# Fitting an antibody to a helical face of a KTSC domain

An antibody that covers a mixed surface has to shield nonpolar side chains from water while finding partners for the polar groups it buries beside them. The target here, a bacterial KTSC domain-containing protein, posed that problem across a stretch of helix and the neighboring loops. All structures and binding effects described here were predicted by computation, and none was measured.

Target sequence: MKRLPVRSSNLSSIGYDEGVLEIEFKTRKIYQYHNVPNIVYEQLMSAQSHGKYFASNIKKSYSYSKLR

Starting antibody Fv: VH: QVQLQESGAELVRPGASVKLSCKASGYTSTSDYMNWVKQRPGQGLEWIGNIQLYSGKTNYNQKFKDKATLTVDKSSNTAYIQLSSPTSEDSAVYYCTRDMKYGSYWGQGTTLTVSA VL: DIQLTQSPALMSASPGEKVTMTCSASSSVDHVYWYQQKPRSSPKPWIYLTSKLISGVPARFSGSGSGTSYSLTISSMEAEDAATYYCQQYKNPIYTFGGGTKLELK

Predicted starting complex, target first:
């Protein structure tokens, strides 16, 4: 999945495809969050703080798999 | 193109259960949620709840939790709203909506009239 | 539970006037979305992500705001702009609509 680099203290890059939100962290770990609505992705990418939005709206709200 | 086709207008007596449908056609994603919105004559918009088409997972506005039941038939990409024990307060237009990348899609609305 | 309060509930404007209406949230939200509705029609998406115009929306419309305070502005009123405008927010998993601002042509 293609990811876009983001400016964040915790997140390195973010990608989205067909309900799968893929996040690379500054630690180099990569997670896929499942069944994420497009509105959440759009709000995340438009947020003033990507890390804050992720922590508040995504981290505990969706199931995920760890890719690395 | 994504289209939302809602069922036709309904006239029911108080207490008669009613079930409205919304079929998504064209491109659809199984991760998408279908929202239901109520608008009484001359009134504003109220979000009722939503349902994820693939899983059937629901979220409700607490105001509607005991009034509305949302279901889905994922094989036909059709969402349903069932209203229990309708009263005149349930007379309204019911919209289904889906959020998309550059806005939202809205069905044409289904008018429900509850009269004696 | 986030509540949205739109002000004013009803307003009038003459052609050419600047129009500003507000949407206030009971607690901080990330974005607000705006809808235009004319009689006997479904609501139309108008502004998304606070400030981005839906395709086909005239450039005289703009949206702004952050936190708990958001607004929709029409730089120069036109007759076709008479409608009811709703704001909406999404804070996973809950959607909330404002009560609407009815804009009439004076």
């Amino acid at each position: 999945m293609k990811r876009l680099p983001v400016r964040s203290s915790n997140l390195s890059s973010i990608g989205y495809d067909e309900g799968v939100l893929e996040i690379e962290f500054k630690t180099r770990k990569i997670y896929q969050y499942h069944n994420v609505p497009n509105i959440v992705y759009e709000q995340l990418m438009s947020a003033q703080s990507h890390g804050k939005y992720f922590a508040s709206n995504i981290k505990k709200s969706y199931s995920y798999s760890k890719l690395r | 193109q994504v289209q939302l086709q809602e069922s036709g207008a309904e006239l029911v007596r108080p207490g008669a259960s009613v079930k409205l449908s919304c079929k998504a056609s064209g491109y659809t994603s199984t991760s998408d949620y279908m929202n239901w919105v109520k608008q009484r004559p001359g009134q504003g918009l109220e979000w009722i709840g939503n349902i994820q088409l693939y899983s059937g997972k629901t979220n409700y506005n607490q105001k509607f939790k005991d009034k509305a039941t949302l279901t889905v038939d994922k094989s036909s990409n059709t969402a349903y709203i069932q209203l229990s024990s309708p009263t005149s307060e349930d007379s309204a237009v019911y919209y289904c909506t889906r959020d998309m990348k550059y806005g939202s899609y809205w069905g044409q609305g289904t008018t429900l009239t509850v009269s004696a | 539970d986030i509540q949205l309060t739109q002000s004013p509930a009803l307003m009038s404007a003459s052609p050419g006037e600047k129009v500003t209406m507000t949407c206030s949230a009971s607690s901080s939200v990330d974005h607000v979305y705006w809808y235009q509705q004319k009689p006997r029609s479904s609501p139309k998406p108008w502004i998304y992500l606070t400030s981005k115009l839906i395709s086909g929306v005239p450039a005289r419309f703009s949206g702004s705001g952050s936190g708990t305070s958001y607004s929709l502005t029409i730089s120069s009123m036109e007759a076709e702009d008479a409608a009811t405008y709703y704001c909406q927010q999404y804070k996973n998993p809950i959607y909330t609509f404002g009560g609407g601002t009815k804009l009439e042509l004076k």

The prefixes H: and L: mark the antibody's heavy and light chains, and residues without a prefix belong to the target. Numbering is sequential along each chain and follows no antibody scheme.

In the starting model, the heavy chain met E18, N35, P37 and E42, the light chain met V40, Q43, S46, Y53 and Y62, and both touched I39. Each mutant was made from the working design, meaning the best one so far, and was compared with it.

## The heavy chain at N35 and I39

H:Y54S shortened a CDR-H2 tyrosine that had no steady contact with the target. The modelled interface improved, and the mutation was carried forward. The serine formed a hydrogen bond to N35, while new bonds appeared from H:D32 to the backbone of N38 and from the backbone of H:Y102 to E42. A hydroxyl on a short side chain probably suited the asparagine amide, and removing the ring may have let neighboring loops settle.

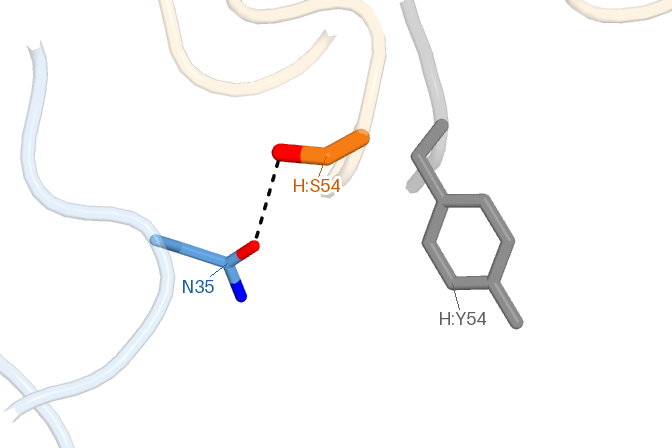
H:Y54S beside N35, with the old side chain in gray, the new one in orange and the target residue in blue. Here and below, any dashes link polar atoms that lie close in one sampled model; the text counts only contacts that most of the models share.

H:D99R reversed the charge of a CDR-H3 aspartate that rested against I39. This mutant was a poorer predicted binder and was set aside. The arginine still touched I39 and formed a salt bridge with E42, and L:H31 gained a hydrogen bond to S46, but the H:Y102 bond to E42 disappeared. The salt bridge may not have repaid the cost of fitting a long, charged side chain beside a nonpolar one.

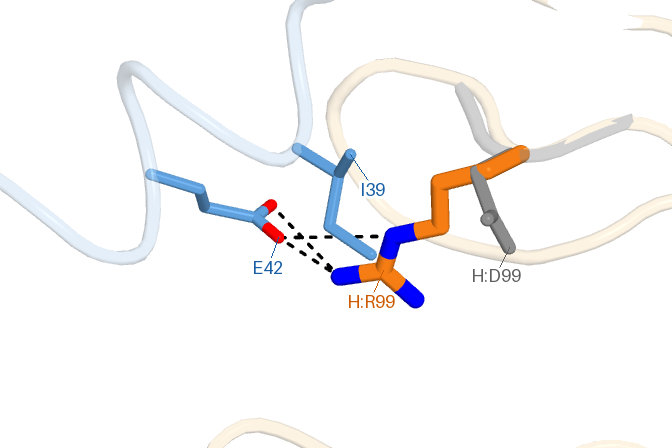
H:D99R with target residues I39 and E42.

## The helix around Q43 and the loop at E18

L:V32I added a carbon to a CDR-L1 valine that made no lasting contact with the target. The change was predicted to be neutral, and valine stayed. Isoleucine did not engage the target either, so the extra bulk apparently had nothing to cover.

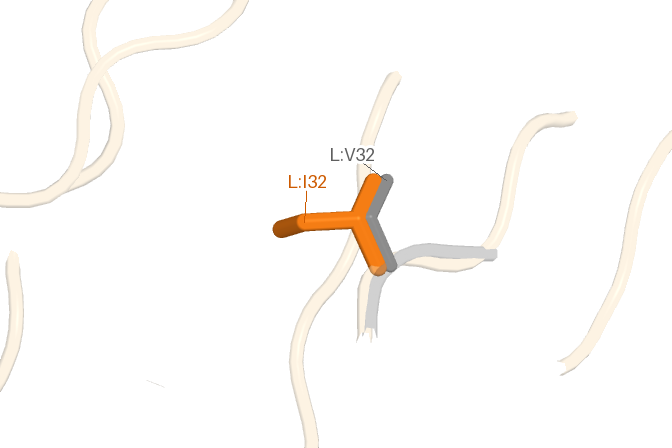
L:V32I, with no target residue near enough to be drawn.

L:Y90L replaced a CDR-L3 tyrosine that lay against I39 and V40 and hydrogen-bonded through its backbone to Q43. The mutation was predicted to be harmless, though it was not adopted. Leucine kept only the I39 contact, while L:H31 gained a bond to the backbone of Q43 and H:Q52 came against N35. An aliphatic side chain seemed sufficient here, perhaps because the gains elsewhere offset the losses.

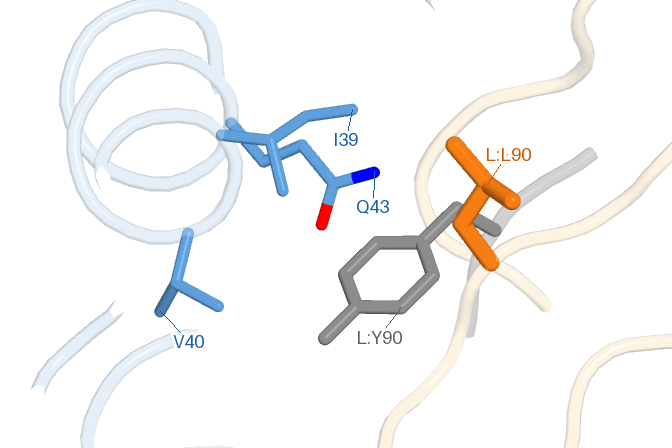
L:Y90L with I39, V40 and Q43 of the target.

One mutant combined H:S55I, H:D99T and L:Y33A. The CDR-H2 serine had no steady partner, the aspartate touched I39, and the CDR-L1 tyrosine both leaned on I39 and hydrogen-bonded to Q43. The modelled interface deteriorated sharply, and none of the mutations was kept. Isoleucine only grazed N35 and threonine maintained the I39 contact, but alanine reached neither of the tyrosine's partners. The H:Y102 bond and the contact of L:L49 with S46 also went. Losing the tyrosine was a plausible cause, although it could not be separated from the other changes.

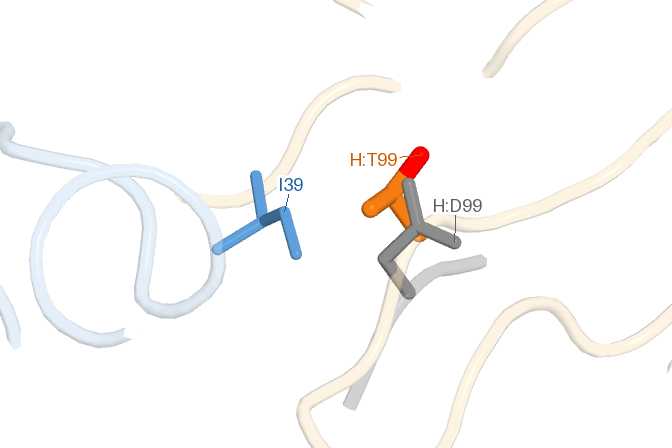
H:D99T next to target residue I39.

H:Y27H exchanged a CDR-H1 tyrosine, hydrogen-bonded to E18, for a smaller polar ring. The two designs were about level by the score, so tyrosine remained. Histidine preserved the bond to E18, which suggested that either donor could serve this glutamate. The H:Y102 bond vanished here too, making its loss alone a weak explanation for setbacks in other mutants.

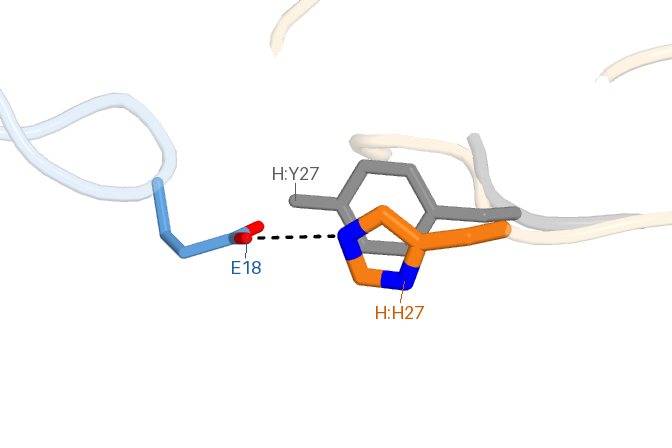
H:Y27H beside target residue E18.

L:Y90E put a carboxylate in place of the tyrosine that covered I39 and V40 and bonded through its backbone to Q43. It was predicted to be strongly deleterious and was dropped. Glutamate hydrogen-bonded to Q43 but gave up both nonpolar contacts. New bonds from H:K57 and L:H31 to the backbones of S61 and Q43, respectively, did not compensate. Since leucine had been tolerated, the likely trouble was a charge where I39 needed nonpolar cover.

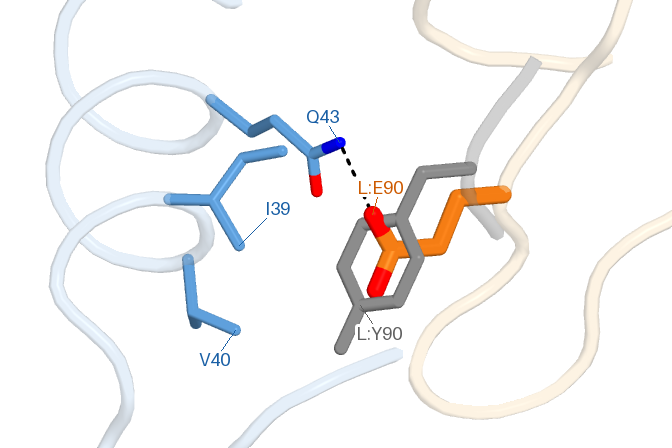
L:Y90E with target residues I39, V40 and Q43.

L:L49F enlarged a CDR-L2 leucine that sat against E42, Q43 and S46. The mutant was inferior by the score, and leucine was retained. Phenylalanine touched E42 and S46 but not Q43, and L:Y33 lost its contact with I39, even as H:K101 met E42 and L:N92 met V40. The rigid ring may have fitted the helix less well and disturbed the nearby tyrosine.

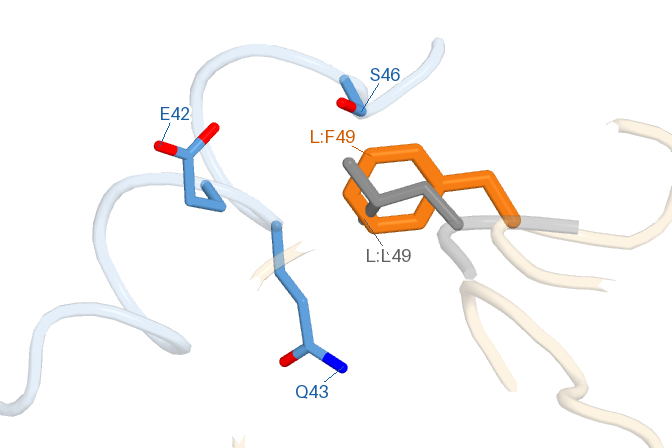
L:L49F against E42, Q43 and S46 on the target.

## The contacts at P37 and I39

H:D32Y, H:Y33F and H:S54Y were made together. In CDR-H1, the aspartate had bonded to the backbone of N38 and the tyrosine had rested on P37, while the CDR-H2 serine had bonded to N35. The result was a far poorer predicted binder and was discarded. It could not be placed reliably on the target, so no new contacts could be read. Undoing the earlier serine substitution may have contributed, but no single mutation could be blamed.

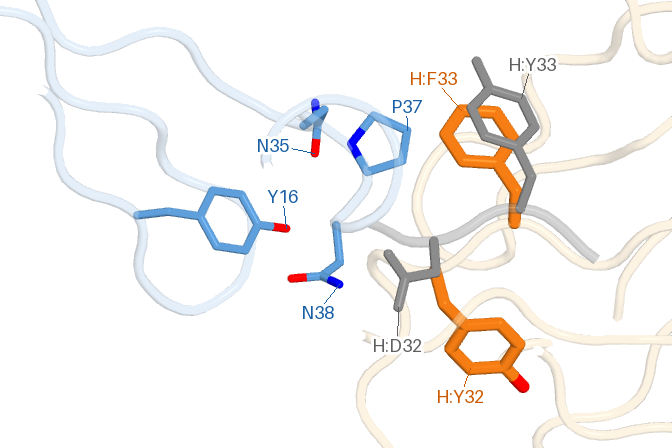
H:Y33F and H:D32Y near Y16, N35, P37 and N38, with the mutant laid onto the earlier design's pose.

H:Y33W widened the aromatic side chain that lay on P37. This was predicted to be harmful, and the working design kept its tyrosine. Tryptophan touched both P37 and N35, and H:S31 shifted from N35 to E18, but H:D32 and H:Q52 lost their hydrogen bonds to the backbones of N38 and N35. The larger ring probably gained its extra contact by displacing well-placed polar neighbors.

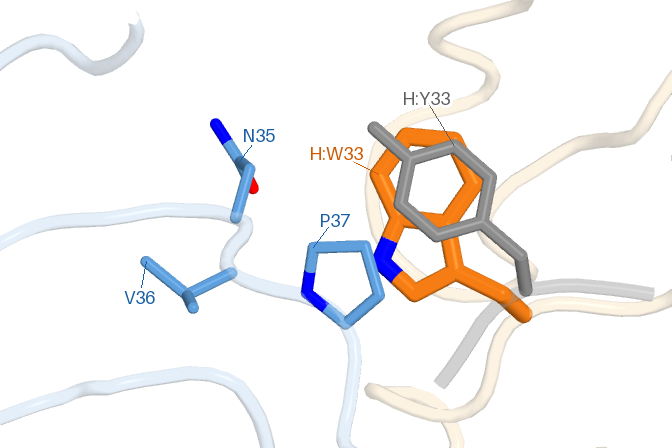
H:Y33W near N35, V36 and P37, with the old binder laid onto the new pose.

L:Y33V shortened the light-chain tyrosine that touched I39 and bonded to Q43. The mutant was far inferior by the score and was not kept. No dependable binding position emerged for it. Valine lacks both the reach of the ring and its hydroxyl, and this single mutation suggested that the interface relied heavily on one or both.

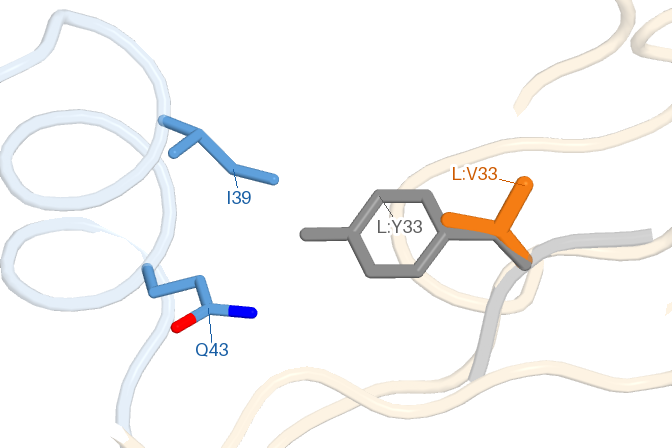
L:Y33V with target residues I39 and Q43.

## Along the helix and its flanking loops

H:D32Y, L:L49Y and L:Y90I came as a set. The aspartate had bonded to the N38 backbone, the leucine had touched E42, Q43 and S46, and the tyrosine had engaged I39, V40 and Q43. The combination was predicted to be very harmful and was abandoned. Its placement was too uncertain for contacts to explain the result, although crowding by the new tyrosines was one possibility.

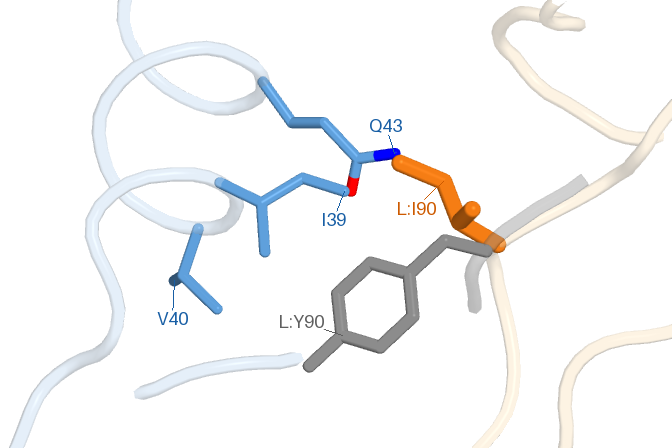
L:Y90I near I39, V40 and Q43, with the mutant laid onto the earlier design's pose.

Another mutant joined H:K57M, L:L49Y and L:Y95K. The CDR-H2 lysine had no steady contact, the leucine lay along E42, Q43 and S46, and the CDR-L3 tyrosine just brushed I39. The modelled interface deteriorated greatly, leaving the working design unchanged. Neither the methionine nor the new lysine engaged the target. As with phenylalanine at that position, L:Y49 touched E42 and S46 but missed Q43, and L:Y33 came away from I39. L:Y90 also lost V40. The repeated pattern argued against a ring at L:49, though the added charge near I39 might also have mattered.

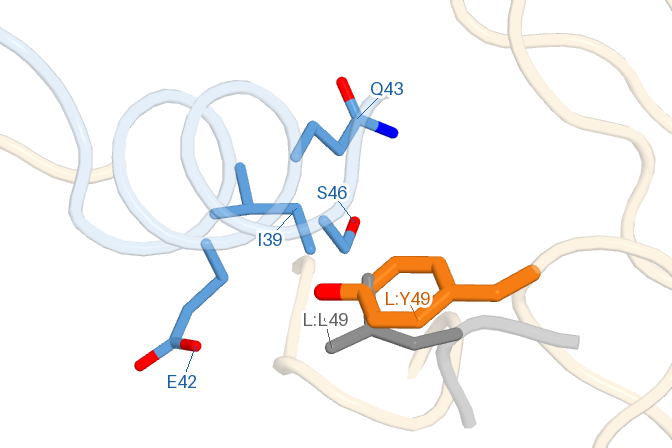
L:L49Y with target residues I39, E42, Q43 and S46.

H:Y27S, H:D32P and H:S54D replaced residues that hydrogen-bonded to E18, the N38 backbone and N35, respectively. Together they were predicted to be deleterious, and they were not carried forward. Each of those bonds was lost: serine had no steady contact, proline lay against G19 and N35, and aspartate only skimmed N35. H:Y33 and H:Q52 found new bonds to N35, but H:Q52 lost its earlier one to that residue's backbone and H:D99 left I39. The rearranged contacts apparently fell short of those they replaced.

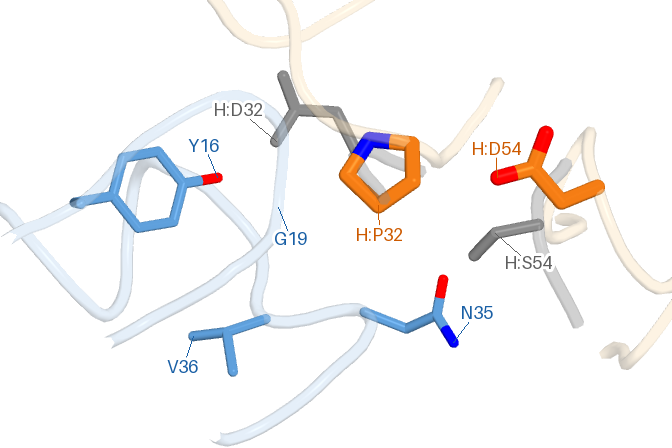
H:D32P and H:S54D near Y16, G19, N35 and V36, with the old binder laid onto the new pose.

H:S31L, L:H31V and L:Y33L made several polar side chains aliphatic. The CDR-H1 serine had touched N35 and bonded to the V36 backbone, the CDR-L1 histidine had rested on Q43 and S46, and the tyrosine had engaged I39 and Q43. This was a much poorer predicted binder, and it was rejected. The model offered no trustworthy arrangement of the complex. That agreed with the other replacements of L:Y33, without clearing the accompanying mutations.

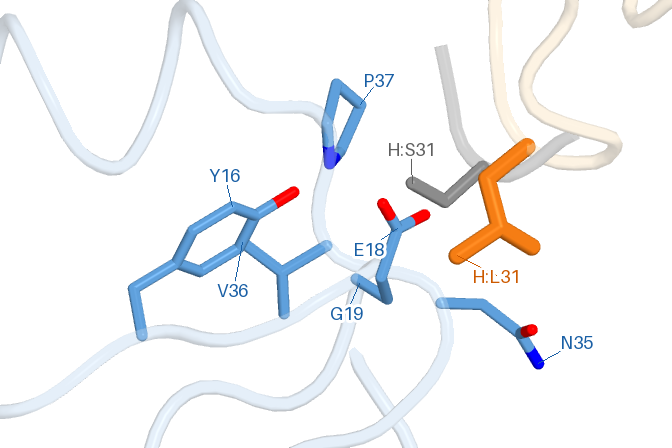
H:S31L among Y16, E18, G19, N35, V36 and P37 of the target.

## CDR-L3 and the rim near S61 and Y62

L:H31F, L:Y90L and L:N92L were introduced together. The histidine had touched Q43 and S46, the tyrosine had engaged I39, V40 and Q43, and the CDR-L3 asparagine had hydrogen-bonded to Y62. The mutant was superior by the score and became the working design. Phenylalanine kept Q43 and S46 and extended to A47, L:L90 sat on I39, and L:L92 made only glancing contact with Y62. L:D30 gained a bond to N57 and H:K101 met E42, while H:Y102 and L:L49 lost E42 and H:D99 lost I39. Broader nonpolar cover of the helix may have helped. L:Y90L alone had been neutral, so the gain presumably involved one or both of the other mutations.

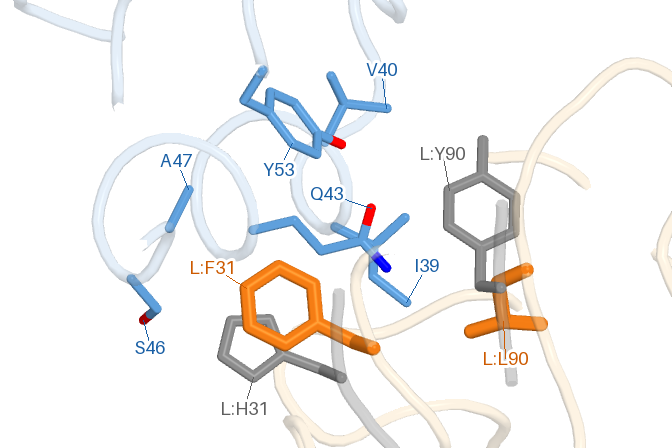
L:H31F and L:Y90L with I39, V40, Q43, S46, A47 and Y53 of the target.

L:P93L replaced a CDR-L3 proline that had no steady target contact. The change was predicted to be beneficial and was kept. Leucine reached P37, while L:K91 formed a hydrogen bond to N57 and L:L92 settled against the same residue. The longer side chain added nonpolar contact, and releasing proline's constraint on the backbone may have let the loop adjust.

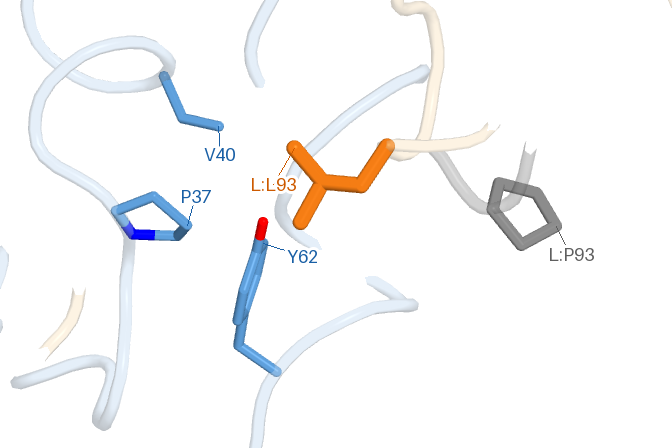
L:P93L near P37, V40 and Y62, with the old binder laid onto the new pose.

H:K57N removed the charge from a CDR-H2 lysine that by then lightly touched S61. Predicted binding was essentially unchanged, and lysine stayed. Asparagine made no steady contact, which suggested that the touch at S61 had contributed little.

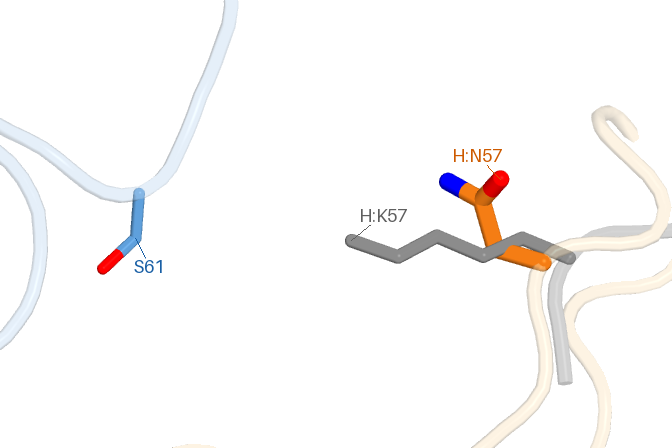
H:K57N beside target residue S61.

## The whole interface

The best design overall carried H:Y54S, L:H31F, L:Y90L, L:N92L and L:P93L. It was a far better predicted binder than the starting antibody, and its interface was modelled with confidence.

Final sequence: VH: QVQLQESGAELVRPGASVKLSCKASGYTSTSDYMNWVKQRPGQGLEWIGNIQLSSGKTNYNQKFKDKATLTVDKSSNTAYIQLSSPTSEDSAVYYCTRDMKYGSYWGQGTTLTVSA VL: DIQLTQSPALMSASPGEKVTMTCSASSSVDFVYWYQQKPRSSPKPWIYLTSKLISGVPARFSGSGSGTSYSLTISSMEAEDAATYYCQQLKLLIYTFGGGTKLELK

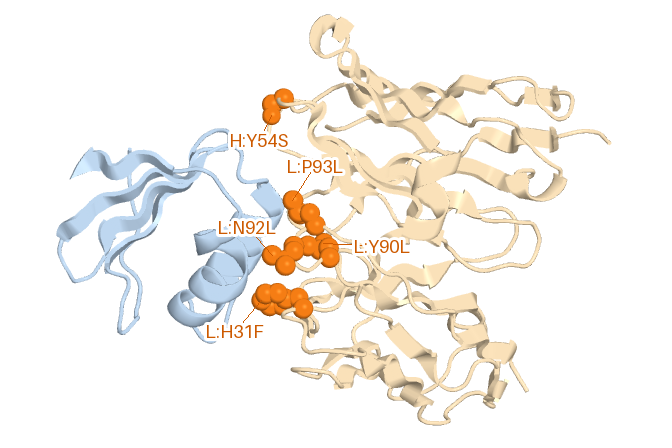
The final complex, with the target in pale blue, the binder in pale orange and the side chains that differ from the start as orange spheres.

Along the helix, the predictions favored close nonpolar cover with a hydrogen bond to Q43. Tyrosine at L:33 served both I39 and Q43, and every mutant lacking it was a far poorer predicted binder. Position L:90 accepted tyrosine or leucine, and L:49 did better with leucine than with a ring. Phenylalanine at L:31 and leucine at L:92 were favored as part of a combination, while leucine at L:93, joining H:Y33 on P37, was favored as a single change.

From N35 to N38, the predictions favored compact polar side chains able to hydrogen-bond to the target's amides and backbone, namely H:S31, H:D32, H:Q52 and H:S54. They were indifferent to the single changes at H:27, H:57 and L:32. They disfavored glutamate at L:90 and arginine at H:99, both beside I39, as well as larger rings at H:33 and L:49, where added bulk came with the loss of neighboring contacts.